The target is a GST N-terminal domain-containing protein from Alphaproteobacteria, and the binder is a 72-residue minibinder.

Target sequence: MKLLYTVTSPIARKCRIMARELNLMDQIEEVITTTRSEDALIMKNNPNGMVPTLETDEGFNIVESMAICNYLEKQSNNKEFITQDEKKYWQIYALDSIASQTFESIVSRARERIYKPEEFHYPDGIKHEQGRAERTLDLLEKESPNYIDTFNKLHVTIGLCGLVLDNVFPNEEWKNNRRNLANIYESFMKRDSFSDTIIKKD

Starting design: MKYTEKEEKYAIRMMGGFGDNKEYFKELLEKLSEKYLNRIFQVLRDYLKNLKLDAEYVAEQMQEIAFEGEKQ

Here is the predicted structure of the unmutated complex.
Amino acid sequence: MKLLYTVTSPIARKCRIMARELNLMDQIEEVITTTRSEDALIMKNNPNGMVPTLETDEGFNIVESMAICNYLEKQSNNKEFITQDEKKYWQIYALDSIASQTFESIVSRARERIYKPEEFHYPDGIKHEQGRAERTLDLLEKESPNYIDTFNKLHVTIGLCGLVLDNVFPNEEWKNNRRNLANIYESFMKRDSFSDTIIKKD
Amino acid sequence: MKYTEKEEKYAIRMMGGFGDNKEYFKELLEKLSEKYLNRIFQVLRDYLKNLKLDAEYVAEQMQEIAFEGEKQ
């Protein structure tokens, strides 16, 4: 399988981390691409030009990070990472879908701060995205303790939320009154899958 | 290899993006030859003159030049 990514995409990094946690790296080639030119490598696999994109061994492409992660779970035998309790699996899946939308809201606001000059910022749009993330972080703080006995995909998604918040918004106190999320983030940062996906020298 | 501290911070922000990549790019800029540094900062300066280009496209151009220089 080929996983197309950029070195800076936190959404593509989610798939790279999941592939490692699922013990699939012997089956996955990670392929760096650009995303903003019409002749970028990614256009052959995804005409929308977005990462992550997974090319399967059967030759079809899966786009969108949750869809890719679900496909990778089906390829894996890692029963410690994937709960075998069917009800708990779907409860974790449901909560991870909320965490994934939280992650998208954080990334959307972060993109504006990183790449858009301040005179072009849309303050009401930024505030709206921040409000979405704050409400869902509070929900995740309340609900996550039921599902974090063993390291799983919810840790990965929440951990990446924390990573973007800490690196793009270092003066924001997102951990205040969110001790469970802070503990999840600490656990995430200790994983080999996190350290092995940090950009490294050639 | 003349660029200002403000230019360096701006370049690292754009190339580093969303996560924990800033230190990597800072170290890379300290090691790149003058040829590649001049190319990166010319791209940045051209962008800053009128802010009409897609900033993420500009960031990808700067990253590609940096990675090319790293391989040399």
């Amino acid at each position: 399988m080929k996983l197309l990514y950029t070195v800076t995409s936190p959404i593509a990094r989610k798939c790279r981390i999941m592939a490692r946690e699922l013990n699939l790296m012997d089956q996955i080639e990670e392929v760096i691409t650009t995303t903003r030119s019409e002749d970028a490598l990614i256009m052959k696999n995804n005409p929308n030009g977005m990462v992550p994109t997974l090319e399967t061994d059967e030759g079809f492409n899966i786009v969108e990070s949750m869809a890719i992660c679900n496909y990778l779970e089906k390829q894996s035998n890692n029963k410690e990472f994937i709960t075998q309790d069917e009800k708990k699996y779907w409860q974790i899946y449901a909560l991870d879908s909320i965490a994934s939308q939280t992650f998208e809201s954080i990334v959307s606001r972060a993109r504006e701060r990183i790449y858009k000059p301040e005179e072009f910022h849309y303050p009401d749009g930024i505030k709206h995205e921040q409000g979405r993330a704050e409400r869902t972080l509070d929900l995740l703080e309340k609900e996550s303790p039921n599902y974090i006995d063993t390291f799983n995909k919810l840790h990965v998604t929440i951990g990446l939320c924390g990573l973007v918040l800490d690196n793009v918004f270092p003066n924001e106190e997102w951990k205040n009154n969110r001790r469970n999320l802070a503990n999840i983030y600490e656990s995430f940062m200790k994983r080999d899958s996190f350290s092995d996906t940090i950009i490294k020298k050639d | 290899m003349k660029y200002t501290e403000k230019e360096e911070k701006y370049a690292i922000r754009m190339m580093g993006g969303f996560g924990d990549n800033k230190e990597y790019f800072k170290e890379l800029l300290e090691k790149l030859s003058e040829k590649y540094l001049n190319r990166i900062f010319q791209v940045l300066r051209d962008y800053l003159k009128n802010l009409k280009l897609d900033a993420e496209y500009v960031a990808e151009q700067m990253q590609e030049i940096a990675f090319e220089g790293e391989k040399q």

All structures here are models, and every effect on binding is a computed estimate that no experiment has tested.

At the start, the binder's loop residue F18 rests against target P10, V107, A110, R111, I114 and Y115, while binder D20 forms a salt bridge with target R13. The binder's second helix lies along the target's tail, I199 to K201. Its fourth helix meets the target's T34 to R36 loop, along with R111 and Y115.

## Candidate 1

G to I at position 17 and F to D at position 18 give a predicted interface far worse than the baseline's. No reliable pose emerges. Binder G17 only grazes the target, and isoleucine adds bulk to this loop, while aspartate puts charge on the largely nonpolar patch that F18 covers. Either could be responsible.

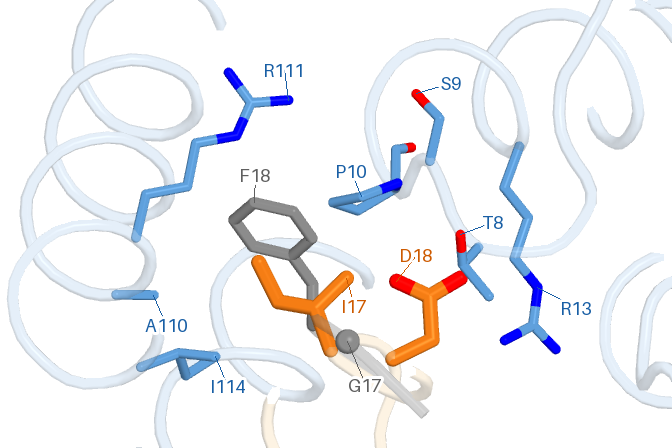
G to I at 17 and F to D at 18 near target P10, A110 and I114, with old side chains gray, new ones orange and target residues blue. The close-ups each come from a single predicted structure, whose polar contacts are dashed; the discussion ignores those that don't recur across predictions.

## Candidate 2

After R to M at position 13, the modelled interface is plausibly far less stable, with no dependable pose. In the baseline, binder R13 leans on target I114 and hydrogen-bonds to its backbone. Methionine's side chain cannot donate that bond, which may explain the loss.

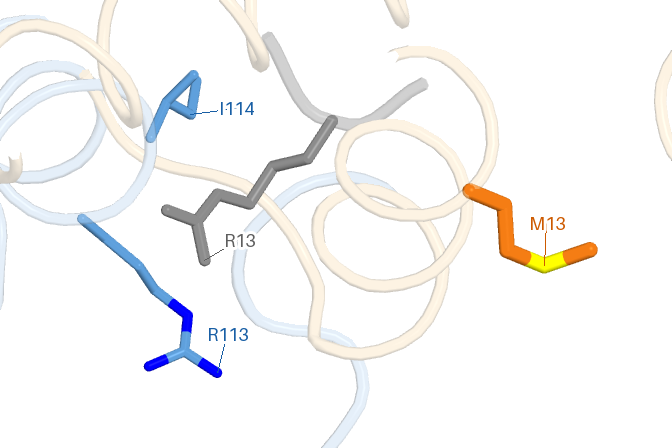
R to M at 13, overlaid on the baseline pose, beside target R113 and I114.

## Candidate 3

With Y to K at position 57, predicted binding rises, and this becomes the baseline. Both side chains, on the binder's fourth helix, lie against target R36. The contacts do not explain the gain, particularly as lysine shares arginine's charge.

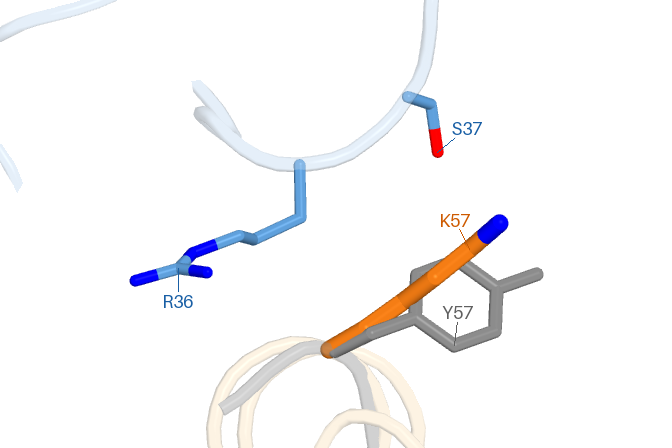
Y to K at 57 beside target R36 and S37.

## Candidate 4

The model suggests that D to N at position 54, E to D at 56 and A to L at 59 together greatly hinder recognition. The binder finds no convincing placement. Asparagine cannot keep D54's salt bridge to target R36, and aspartate shortens E56's reach toward target R36 and R111. Leucine may also crowd target Y115, where A59 sits.

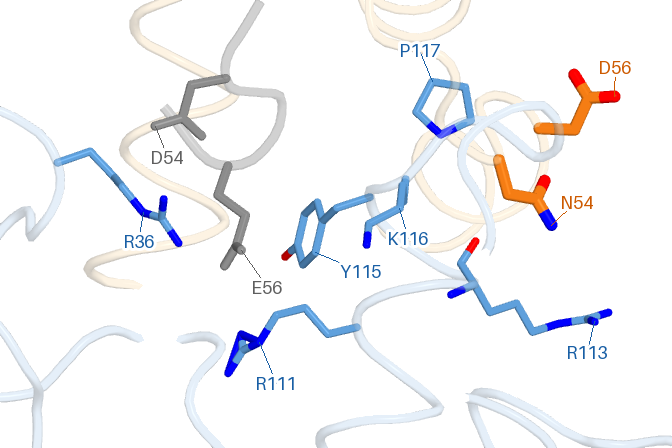
D to N at 54 and E to D at 56, overlaid on the baseline pose, near target R36, R111 and Y115.

## Candidate 5

F to L at position 18 with R to Q at 45 is a large predicted setback, leaving the pose unresolved. Leucine keeps the loop position nonpolar, though smaller, and R45, in the binder's third helix, has no lasting target contact. The contacts do not identify a cause.

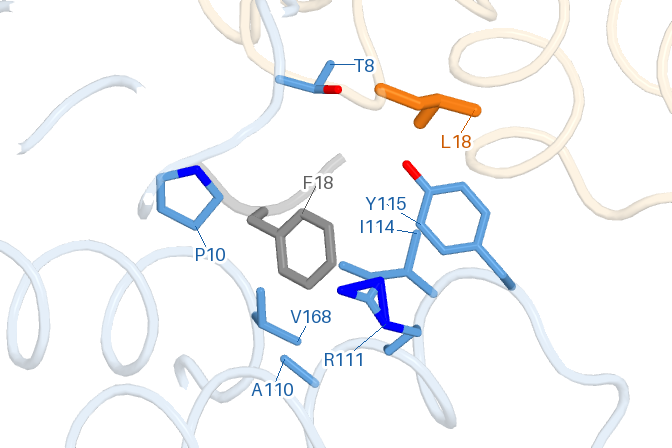
F to L at 18, overlaid on the baseline pose, among target P10, A110, I114 and Y115.

## Candidate 6

Taken together, R to I at position 13, Y to I at 24 and E to Q at 60 appear strongly to disfavor modelled binding. No trustworthy pose results. Isoleucine, like methionine, cannot supply binder R13's hydrogen bond. The other changes remove a ring lying on target I199 and K201 and neutralize a glutamate bonded to target T35 and R36, so blame cannot be assigned.

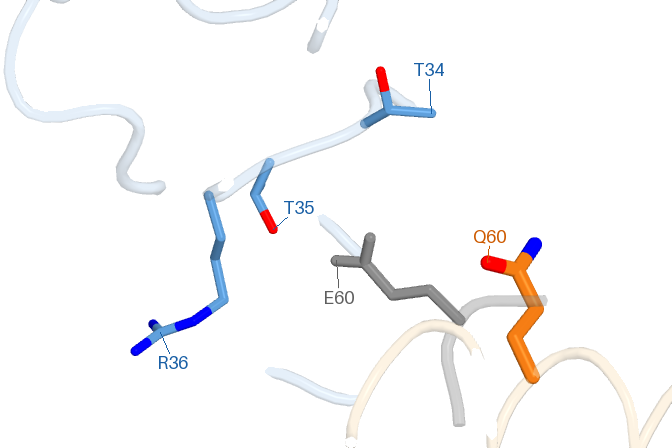
E to Q at 60 beside target T34, T35 and R36.

## Candidate 7

V to K at position 43 likely leaves the computed interface far worse than the baseline's. Neither residue steadily touches the target. Elsewhere, binder Y10 picks up target P117, but binder F18, D20 and E56 lose their packing against target Y115, L163 and R111, respectively. Lysine may disturb the binder's own fold around its third helix.

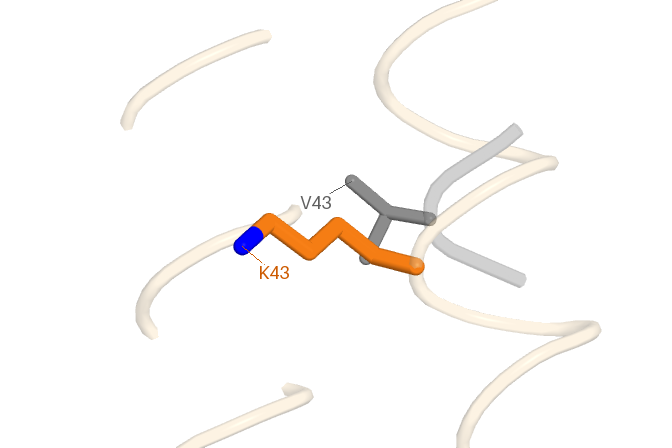
V to K at 43, with no target residue near enough to draw.

## Candidate 8

After F to I at position 18, D to N at 20 and E to D at 70, the modelled interface is plausibly less stable. Binder I18 keeps much of the nonpolar patch but misses target I114 and Y115. Binder N20 trades the salt bridge with target R13 for a hydrogen bond, and D70 loses a faint touch on the target's tail. The first two losses seem the likelier causes.

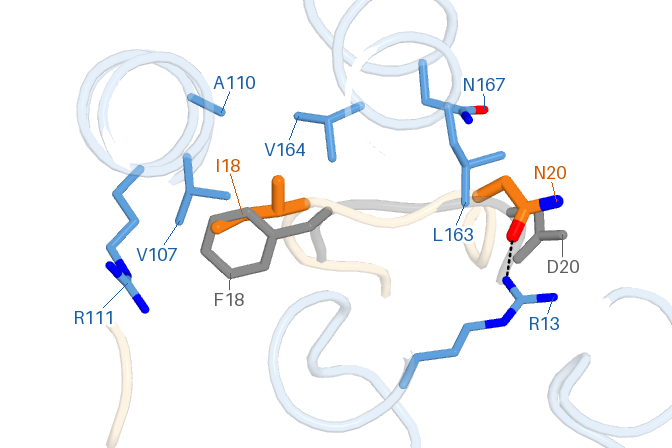
F to I at 18 and D to N at 20 near target R13, V107, A110 and L163.

## Candidate 9

With E to R at position 70, predicted binding falls sharply and the pose becomes uncertain. E70, near the binder's end, only brushes target K201 and D202. So faint a contact does little to explain the result.

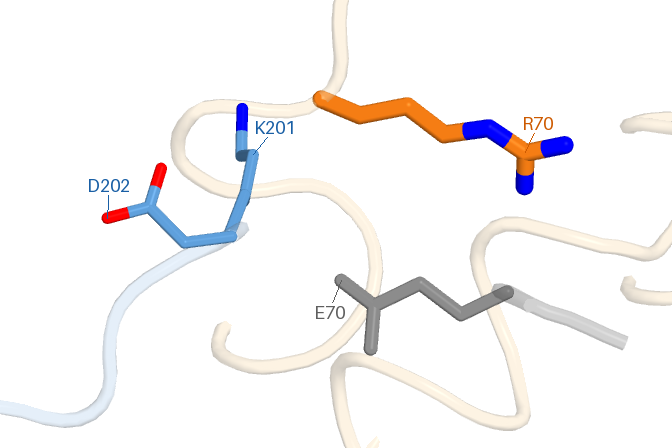
E to R at 70, overlaid on the baseline pose, near target K201 and D202.

## Candidate 10

The model suggests that G to Y at position 17 severely hinders recognition, and it settles on no pose. Binder G17 lies close to target T8, I114, Y115 and V168. As with isoleucine earlier, there may be too little room, or the loop may need glycine's backbone freedom.

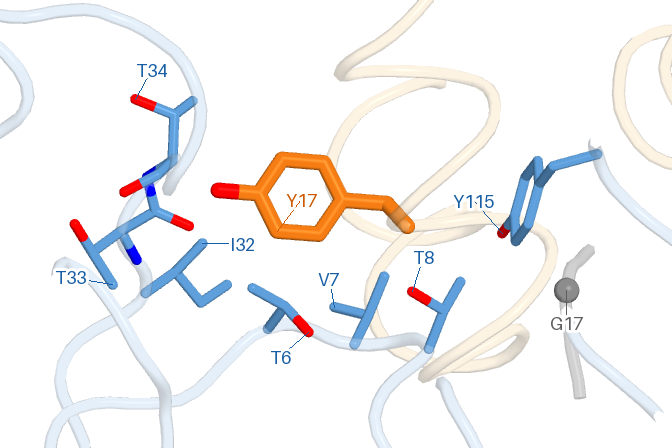
G to Y at 17, overlaid on the baseline pose, near target V7, T8 and Y115.

## Candidate 11

F to L at position 18, L to P at 51 and E to R at 70 amount to a predicted improvement, and all enter the baseline. Binder L18 covers the former patch except target Y115. Loop position 51 shifts from target P117 to F120, whose ring suits proline's nonpolar face, while R70 only skims the tail. Binder N21 gains target T8, K31 no longer approaches the like charge of target K201, and E56 loses packing on target R111.

L18 and R70 each appeared in a much poorer candidate, so their effects seem to depend on context. Proline may help by stiffening its loop, but it is not tested alone.

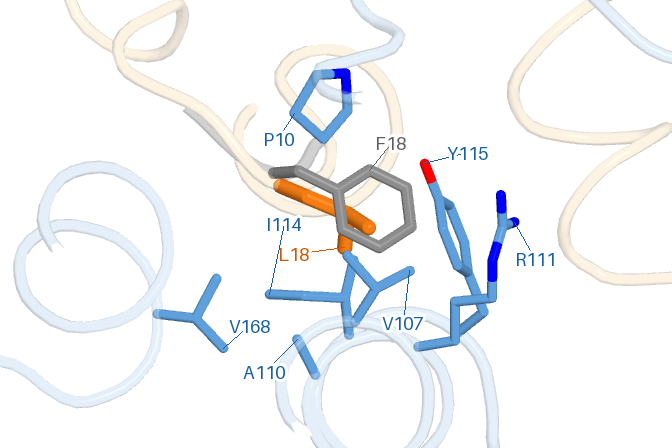
F to L at 18 among target P10, V107, A110, R111 and I114.

## Candidate 12

Together, E to S at position 60 and E to P at 64 appear to disfavor modelled binding. Binder E60 hydrogen-bonds to target T35 and the backbone of T35 and R36, whereas the shorter serine scarcely reaches T35. Proline gives up target T34 and may strain the fourth helix. Binder D54 also loses packing on target R36, although E56 regains it on R111.

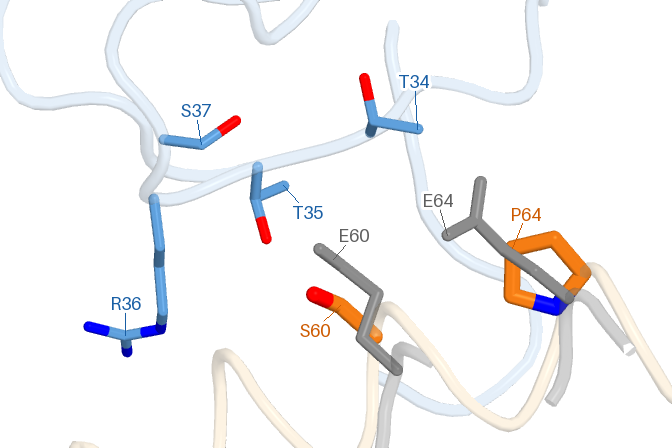
E to S at 60 and E to P at 64 beside target T34 to S37.

## Candidate 13

M to L at position 14 and N to G at 21 likely give a better computed interface, and both join the baseline. Binder L14 settles against target Y115, which methionine only grazed, while G21 gives up target T8 and most contact with I199. Binder L18 now reaches Y115 too, and binder R13 adds hydrogen bonds to the backbone of target R113 and K116. Closer seating there may outweigh the losses, though neither change is isolated.

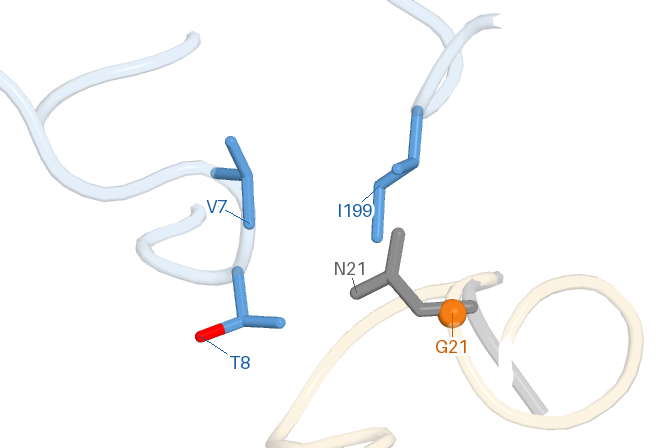
N to G at 21 near target V7, T8 and I199.

## Candidate 14

After L to K at position 18, the modelled interface is plausibly far less stable. Lysine's chain covers much of the patch but misses target Y115 and brings positive charge near target R111. Binder R13 also loses its bond to target K116. Repulsion and partial burial of a charge are likely costs.

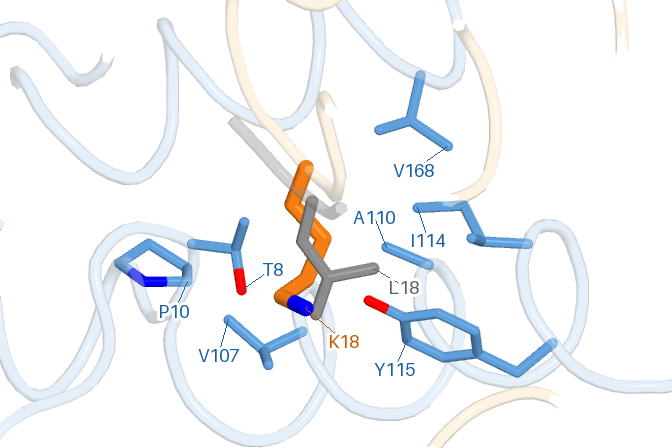
L to K at 18 among target P10, V107, A110 and I114.

## Candidate 15

With G to L at position 19, P to I at 51 and E to Y at 60, predicted binding falls steeply, and no credible pose remains. Leucine adds bulk near target T8 and N167, isoleucine replaces the proline on target F120, and tyrosine is unlikely to reproduce E60's hydrogen bonds. Any could contribute.

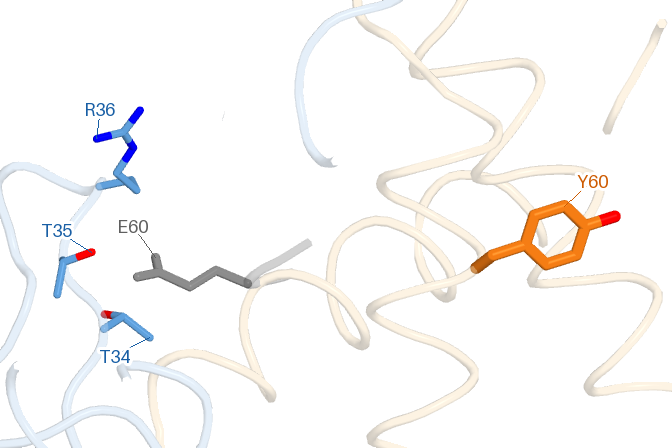
E to Y at 60, overlaid on the baseline pose, beside target T34, T35 and R36.

## Final design

Candidate 13 is the best overall, with a confidently modelled interface predicted to be far better than the start's. It carries L14, L18, G21, P51, K57 and R70.

Final sequence: MKYTEKEEKYAIRLMGGLGDGKEYFKELLEKLSEKYLNRIFQVLRDYLKNPKLDAEKVAEQMQEIAFEGRKQ

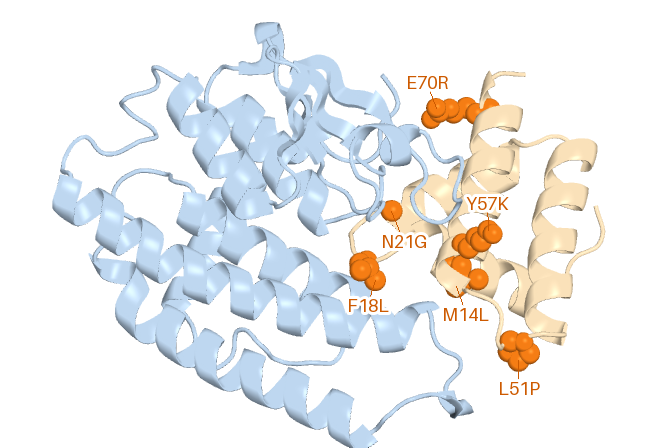
The final complex, with the target pale blue, the binder pale orange and side chains that differ from the start as orange spheres.

## What the target wants

The predictions favor nonpolar side chains at binder positions 14 and 18, covering target Y115 and the patch around P10, A110 and I114. They also favor arginine at binder 13, bonding to the backbone around target I114, and glycine at 17.

With less certainty, since these were changed only in groups, they favor binder D20 facing target R13, D54 and E56 facing target R36 and R111, and E60 bonding to the target's T35 loop. Binder P51 on target F120 and Y24 along the tail extend the interface, and K57 is preferred to tyrosine for unclear reasons.

The models argue against charge at binder 18, bulk at 17, loss of the hydrogen-bonding groups at 13 and 60, and lysine at 43, even though that position lies off the interface.